A nanobody against an EAL domain-containing protein from Roseobacteraceae

The surface we are looking at combines a valine-rich loop, strands bearing aromatic and aliphatic side chains, and a helical edge. It belongs to an EAL domain-containing protein from Roseobacteraceae, of which our sequence may be just one domain.

Here is the target: MEGYELLHENSYDYCLCNTLRVEVSQAEEALGAILYAISRNPSGFKVVVEPNIYLAKISERPQEGLPLFRIFFRLHEEKKRVDLLYVDHG

And here is the starting nanobody: QVQLQESGGGLVQAGGSLRLSCAASGSTSNIYLMGWYRQAPGKQRELVAHSLGDVPLYYADSVKGRFTISRDNAKNTVYLQMNSLKPEDTAVYYCNARLLDPDGDPYDYWGQGTQVTVSS

Folding the sequences together gives this model.
Amino acid sequence: MEGYELLHENSYDYCLCNTLRVEVSQAEEALGAILYAISRNPSGFKVVVEPNIYLAKISERPQEGLPLFRIFFRLHEEKKRVDLLYVDHG
Amino acid sequence: QVQLQESGGGLVQAGGSLRLSCAASGSTSNIYLMGWYRQAPGKQRELVAHSLGDVPLYYADSVKGRFTISRDNAKNTVYLQMNSLKPEDTAVYYCNARLLDPDGDPYDYWGQGTQVTVSS
Repeated sequence: MEGYELLHENSYDYCLCNTLRVEVSQAEEALGAILYAISRNPSGFKVVVEPNIYLAKISERPQEGLPLFRIFFRLHEEKKRVDLLYVDHG
Repeated sequence: QVQLQESGGGLVQAGGSLRLSCAASGSTSNIYLMGWYRQAPGKQRELVAHSLGDVPLYYADSVKGRFTISRDNAKNTVYLQMNSLKPEDTAVYYCNARLLDPDGDPYDYWGQGTQVTVSS
């Protein structure tokens, strides 16, 4: 299987459980598609902290009660791994 | 549209401690990164520490174990606790806040700086 391993940092999991204004299970479903895209092509996202921290944004979906989400991740190209660092609703 | 106000600098003996504060005001909701840079005489400004939201991300090797970055729960103030200070830490310390412009590009705001002087 080709793709990047996604590693959840404790700070990311804390944000999912404690700081988002939606149910955790609902947030995780909404994030599934973008997490898959990150795992396939993380360098296609924009660097927002040099040299290797990227941002993926998911548009707000008000009819589903979902705010905009911002996922910050670090790319380790040599290990083919992504560390999910932090998420907020921007 | 963001204003940064540093405080807490001053003169201290080697081995002493200082705590720098930086309060952000204005349009602060889109800030994603806050941190501290320093510039010693004759040197380029260097990153000391920064925090993604309230999560510390980076410390310069020269300060690891001695400096701690933190943010208060209100998210508008970042601190730098500086312990075991050395003369080499003497510099002007600048607060930095980063947000995205409408095109998704990073954009920085800077404070005016606060002097830290460590005497031997």

Numbering runs sequentially along each chain, without an antibody scheme. All structures and verdicts come from computation, and no affinity has been measured. Each step changes the binder's parent sequence, meaning the best design so far.

Step 1. Versus the parent sequence, Tyr32 to Asn with Leu52 to Tyr is predicted to bind far worse. Tyr32, in CDR1, normally hydrogen-bonds to the target's Val48 backbone and packs against its Val48 and Phe72. Leu52, in CDR2, rests on the target's Phe72 and Tyr86. With both replaced, no reliable pose emerges.

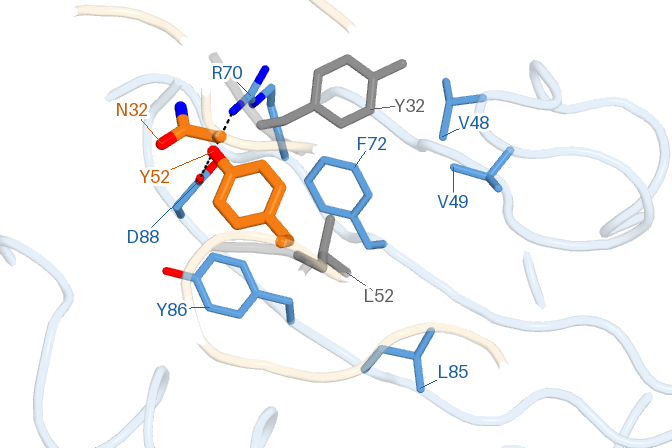
Tyr32 to Asn and Leu52 to Tyr near target Val48, Phe72 and Tyr86, with old side chains gray, new ones orange and target residues blue. In every panel, a dashed line is a polar contact in that particular model; some don't hold up in repeat predictions, and the text doesn't count them.

Step 2. With Tyr32 to Phe and Leu57 to Tyr, the modelled binder grips the target worse. Phe32 keeps the packing but lacks the hydroxyl, and the hydrogen bond goes. Tyr57, in CDR2, gives up leucine's contact with target Ile53 and only grazes target Val49. New CDR3 contacts with target Val48 and Lys46 apparently fail to compensate.

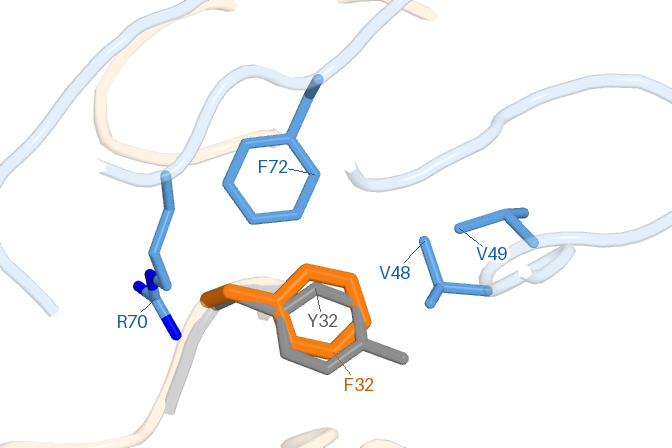
Tyr32 to Phe beside target Val48 and Phe72.

Step 3. If I had to sum up the prediction for Ser29 to Pro with Leu52 to Trp, it'd be far worse. Ser29 has no steady contact to lose, and the variant has no dependable pose. Tryptophan may crowd target Phe72 and Tyr86, or proline may distort CDR1.

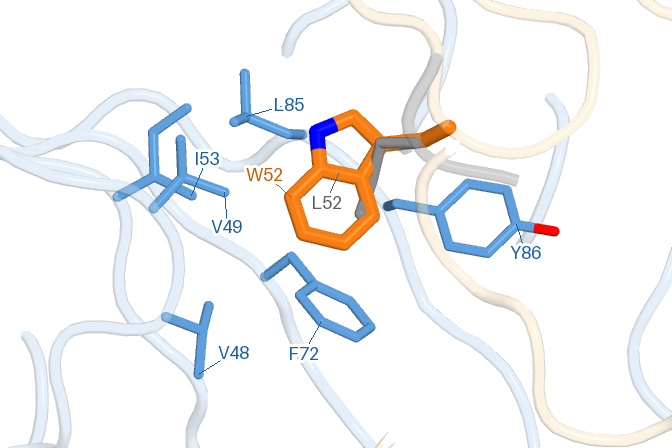
Leu52 to Trp beside target Phe72, Leu85 and Tyr86.

Step 4. Judged against the parent sequence, Leu52 to Ile with Gly104 to Glu confers diminished predicted binding. Ile52 still meets target Phe72 and Tyr86. Glu104, in CDR3, turns a faint touch on target Lys46 into a backbone hydrogen bond and adds a salt bridge to target Lys57. These contacts don't explain the decline.

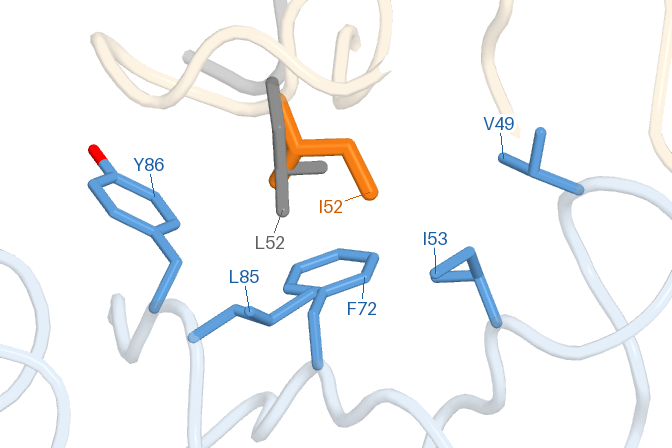
Leu52 to Ile beside target Phe72 and Tyr86.

Step 5. Tyr32 to Ser with Gly53 to Asp is expected to bind far worse than the parent, and yields no trustworthy pose. Serine cannot replace the ring against target Val48 and Phe72, while aspartate puts a charge where glycine just brushes target Tyr86. Either could be responsible.

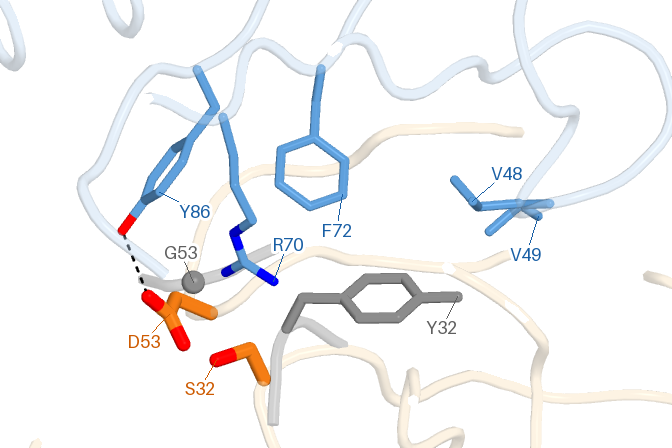
Tyr32 to Ser and Gly53 to Asp near target Val48, Phe72 and Tyr86.

Step 6. With Gly104 to Ser and Pro106 to Met, the predicted grip is worse. Ser104 gains a hydrogen bond to target Lys57, and Met106 packs on target Val48 as proline does. But the binder's Asp105, between them, loses its salt bridge to target Lys46, perhaps because its neighbours set the loop's shape.

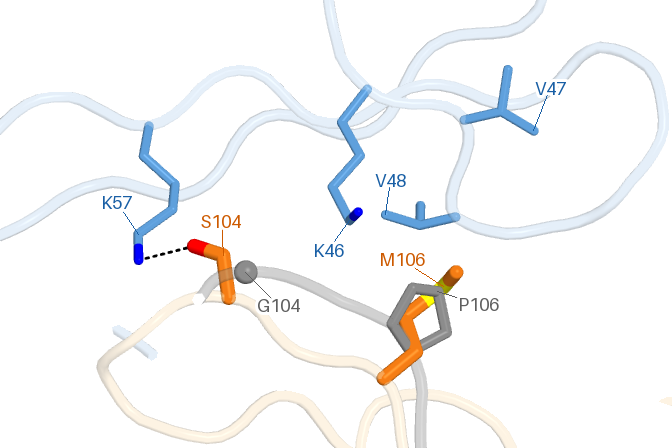
Gly104 to Ser and Pro106 to Met near target Lys46, Val48 and Lys57.

Step 7. In a word, the prediction for Asn30 to Gln with Leu52 to Val is worse. Asn30, in CDR1, skims target Arg70 and Gly90, and glutamine skims only the arginine. Val52 still reaches target Phe72 and Tyr86, though the shorter side chain may fill the space less well.

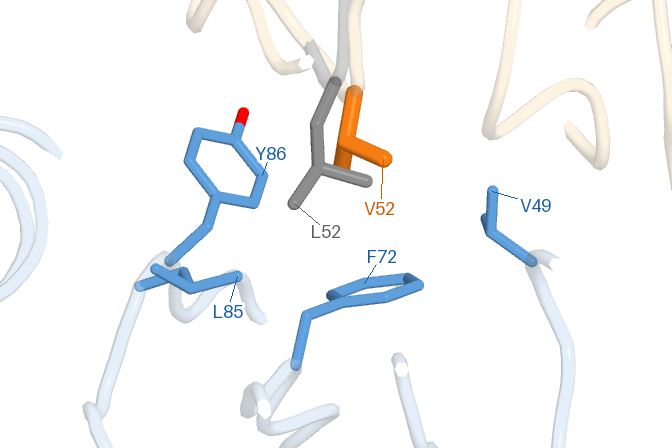
Leu52 to Val beside target Phe72 and Tyr86.

Step 8. Judged against the parent, Leu99 to Asp with Pro106 to Ser weakens modelled binding. Position 99, in CDR3, has no steady target contact either way. Serine hardly reaches target Val48, so I suspect the loss of proline's nonpolar packing there.

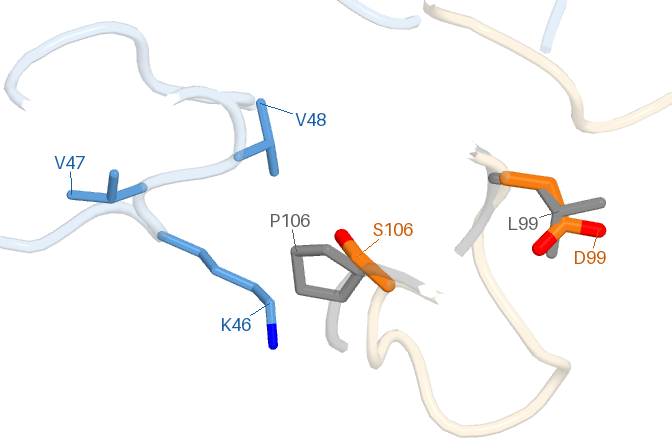
Leu99 to Asp and Pro106 to Ser, with target Lys46, Val47 and Val48.

Step 9. Versus the parent, Leu33 to Met with His50 to Glu binds far worse in the prediction, with no credible pose. Leu33, in CDR1, sits against target Val49, which the binder's His50 touches lightly. A charge beside that greasy side chain may be costly, though methionine could also fit poorly.

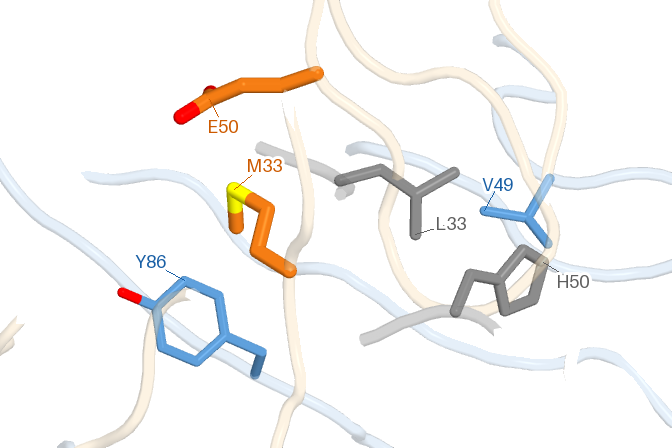
Leu33 to Met and His50 to Glu near target Val49 and Tyr86.

Step 10. With Leu52 to Asp and Leu100 to Ile, the computed grip is far worse and the pose becomes uncertain. Leu100, in CDR3, only brushes target Val48 and Leu55. The likelier problem is aspartate, which would have to shed water to lie against target Phe72 and Tyr86.

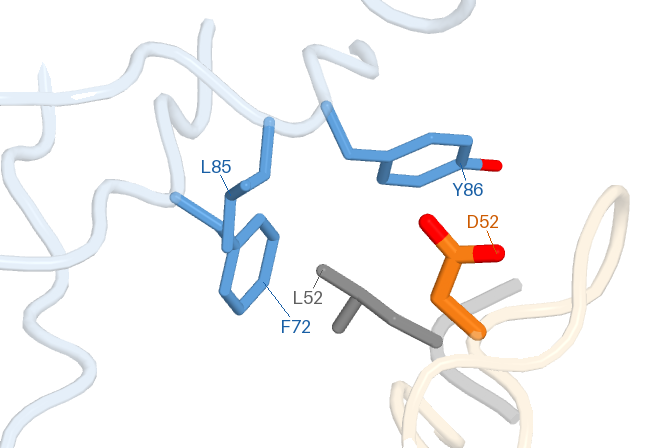
Leu52 to Asp overlaid on the parent's pose, beside target Phe72, Leu85 and Tyr86.

Step 11. I'd sum up Asn30 to Ser with Pro106 to Ser as far worse in predicted binding. Again we remove the proline that covers target Val48, now along with the asparagine near target Arg70. No reliable pose remains to show how the cost divides.

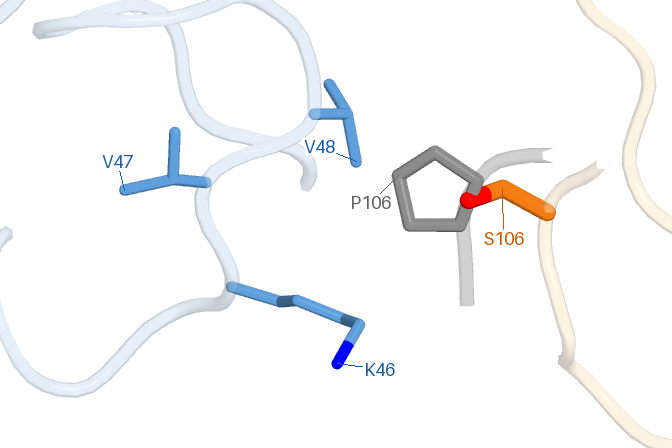
Pro106 to Ser overlaid on the parent's pose, beside target Lys46, Val47 and Val48.

Step 12. Set against the parent, Leu33 to Trp with Leu100 to Ala confers greatly diminished predicted binding, without a convincing pose. Tryptophan may be too large for leucine's place on target Val49, and alanine probably falls short of target Val48 and Leu55.

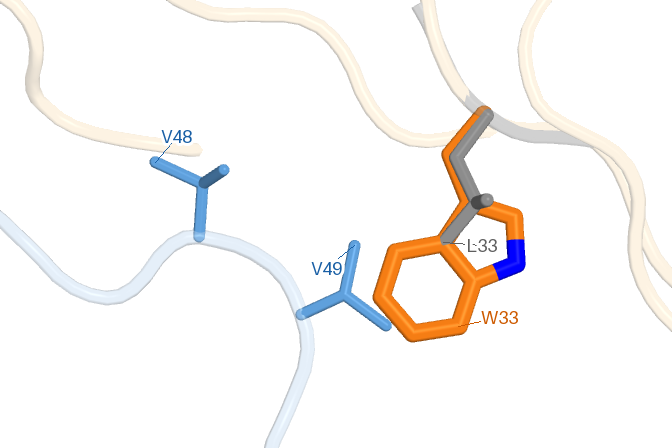
Leu33 to Trp overlaid on the parent's pose, beside target Val48 and Val49.

Step 13. Versus the parent sequence, Ser29 to Asn with Asn30 to Gly is predicted to bind better. Asn29 now brushes target Arg70, and Gly30 replaces a glancing contact with a backbone hydrogen bond to that arginine. Glycine's flexibility plausibly lets CDR1 approach more closely. Both changes carry forward.

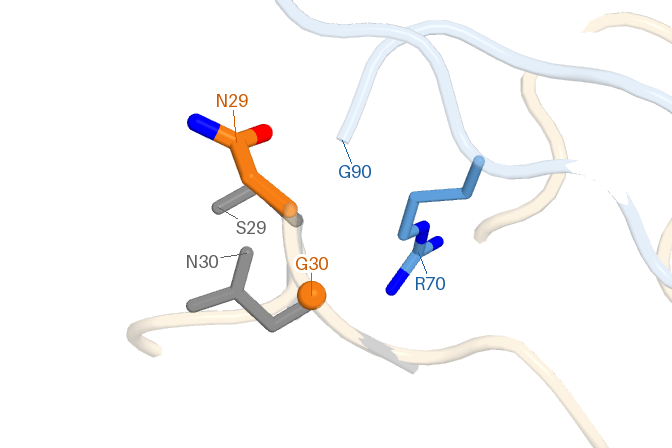
Ser29 to Asn and Asn30 to Gly near target Arg70 and Gly90.

Step 14. With Leu52 to Thr and Leu100 to Met, the modelled binder grips far worse and has no dependable pose. In this parent, Leu52 packs on target Phe72, Leu85 and Tyr86, a patch that small, polar threonine probably suits badly. Methionine, replacing a light contact with target Val48 and Leu55, may contribute.

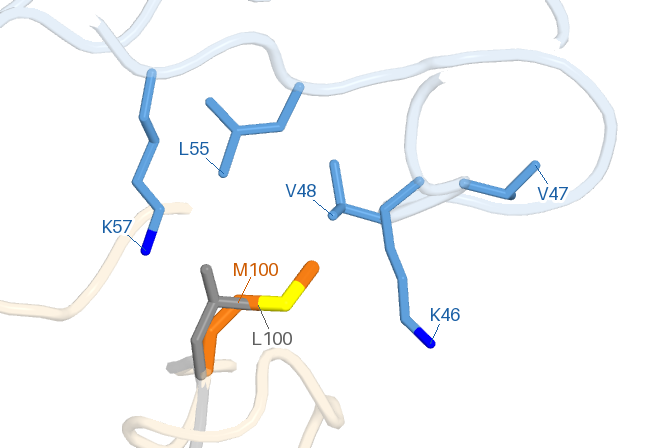
Leu100 to Met overlaid on the parent's pose, near target Val48 and Leu55.

Step 15. My word for Val55 to Phe with Leu99 to Asp, as computed, is better. In CDR2, Val55 packs on target Ser11 and Tyr86, whereas the larger ring reaches target Glu9, Ser11 and Leu85. Asp99 still has no steady contact, so the ring is the likelier, though unproven, source of the gain. Both join the parent sequence.

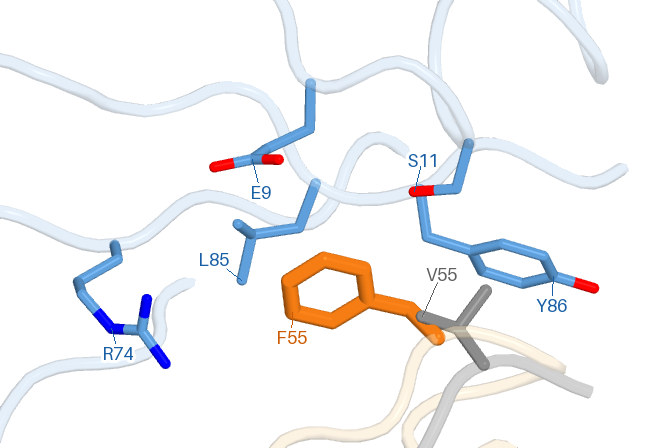
Val55 to Phe among target Glu9, Ser11, Leu85 and Tyr86.

Step 16. Judged against the parent, Gly30 to Gln with Leu33 to Phe lowers predicted binding. Gln30 trades the bond to target Arg70 for one to target Tyr86, and Phe33 spreads from target Val49 onto Val48, Ile53 and Phe72. But the pose shifts: the binder's Tyr32 moves to target Tyr86 and Asp88, and both it and Pro106 leave target Val48. The new contacts seem not to repay that loss.

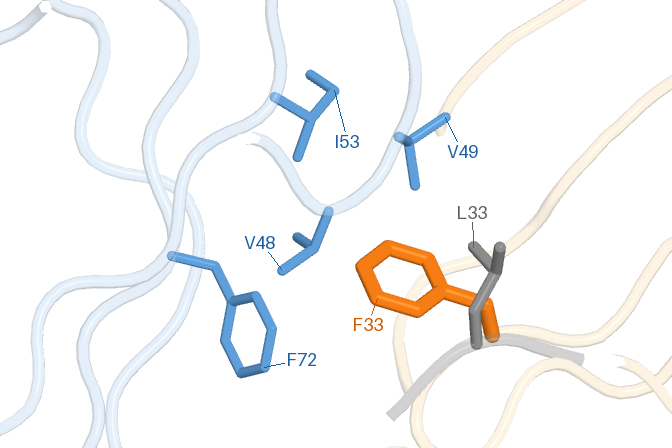
Leu33 to Phe among target Val48, Val49, Ile53 and Phe72.

Step 17. Versus the parent, Asp54 to Gln with Pro102 to Phe is expected to bind better. In CDR2, light touches on target Ser11 and Tyr86 become light touches on Tyr14, Thr19 and Tyr86. Position 102, in CDR3, has no steady contact before or after. The binder's Arg98 gains a salt bridge to target Glu50, so the benefit may be indirect. Both changes are kept.

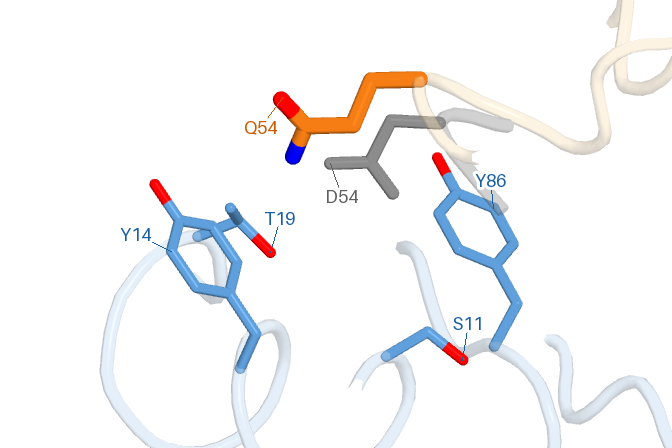
Asp54 to Gln near target Ser11, Tyr14, Thr19 and Tyr86.

Step 18. With Phe55 to Tyr and Gly104 to Ser, the predicted grip is far worse, and no reliable pose survives. Phe55 by now nestles against target Ser11, Tyr14, Cys15 and Tyr86, where a hydroxyl may not fit. Serine also replaces the glycine near target Lys46, as in step 6, so the blame stays unresolved.

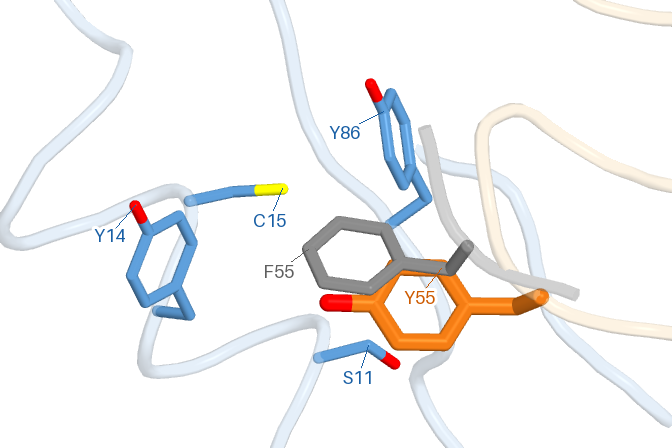
Phe55 to Tyr among target Ser11, Tyr14, Cys15 and Tyr86.

The best design is therefore that of step 17, carrying Asn29, Gly30, Gln54, Phe55, Asp99 and Phe102. It is predicted to bind far better than the start, with a confidently modelled interface.

Its sequence is: QVQLQESGGGLVQAGGSLRLSCAASGSTNGIYLMGWYRQAPGKQRELVAHSLGQFPLYYADSVKGRFTISRDNAKNTVYLQMNSLKPEDTAVYYCNARDLDFDGDPYDYWGQGTQVTVSS

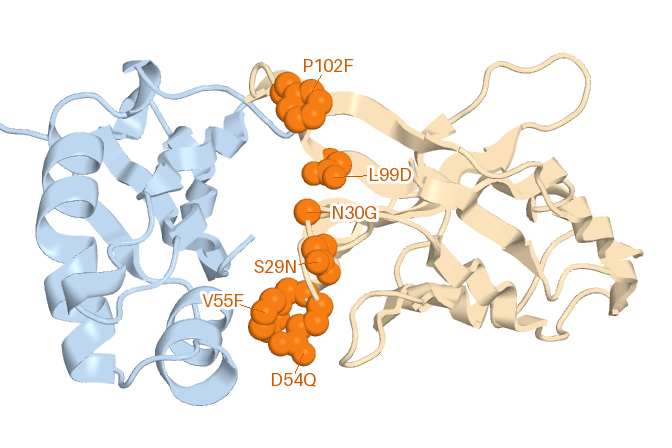
The final complex, with the target pale blue, the binder pale orange and side chains that differ from the start as orange spheres.

So what does this target want? Since changes came in pairs, single-position preferences are inferences. The predictions favor a nonpolar core: binder Tyr32 on target Val48 and Phe72, Leu52 on Phe72, Leu85 and Tyr86, Leu33 on Val49, Leu57 on Ile53, Leu100 on Leu55 and Pro106 on Val48. Against the target's helical edge, they favor phenylalanine at binder position 55.

Around that core, they favor polar anchors. The binder's Tyr32 and Arg98 hydrogen-bond to the target's Val48 backbone, and flexible Gly30 bonds to target Arg70. Binder Arg98 also pairs with target Glu50, while binder Asp103 and Asp105 hold target Lys46.

The predictions argue against polar or bulky replacements for binder Leu52, and even its close relatives appear only in weaker designs. Avoid, too, stripping the ring or hydroxyl from Tyr32, enlarging Leu33, replacing Gly104 or Pro106, and buying extra contacts at the price of the hold on the target's Val48.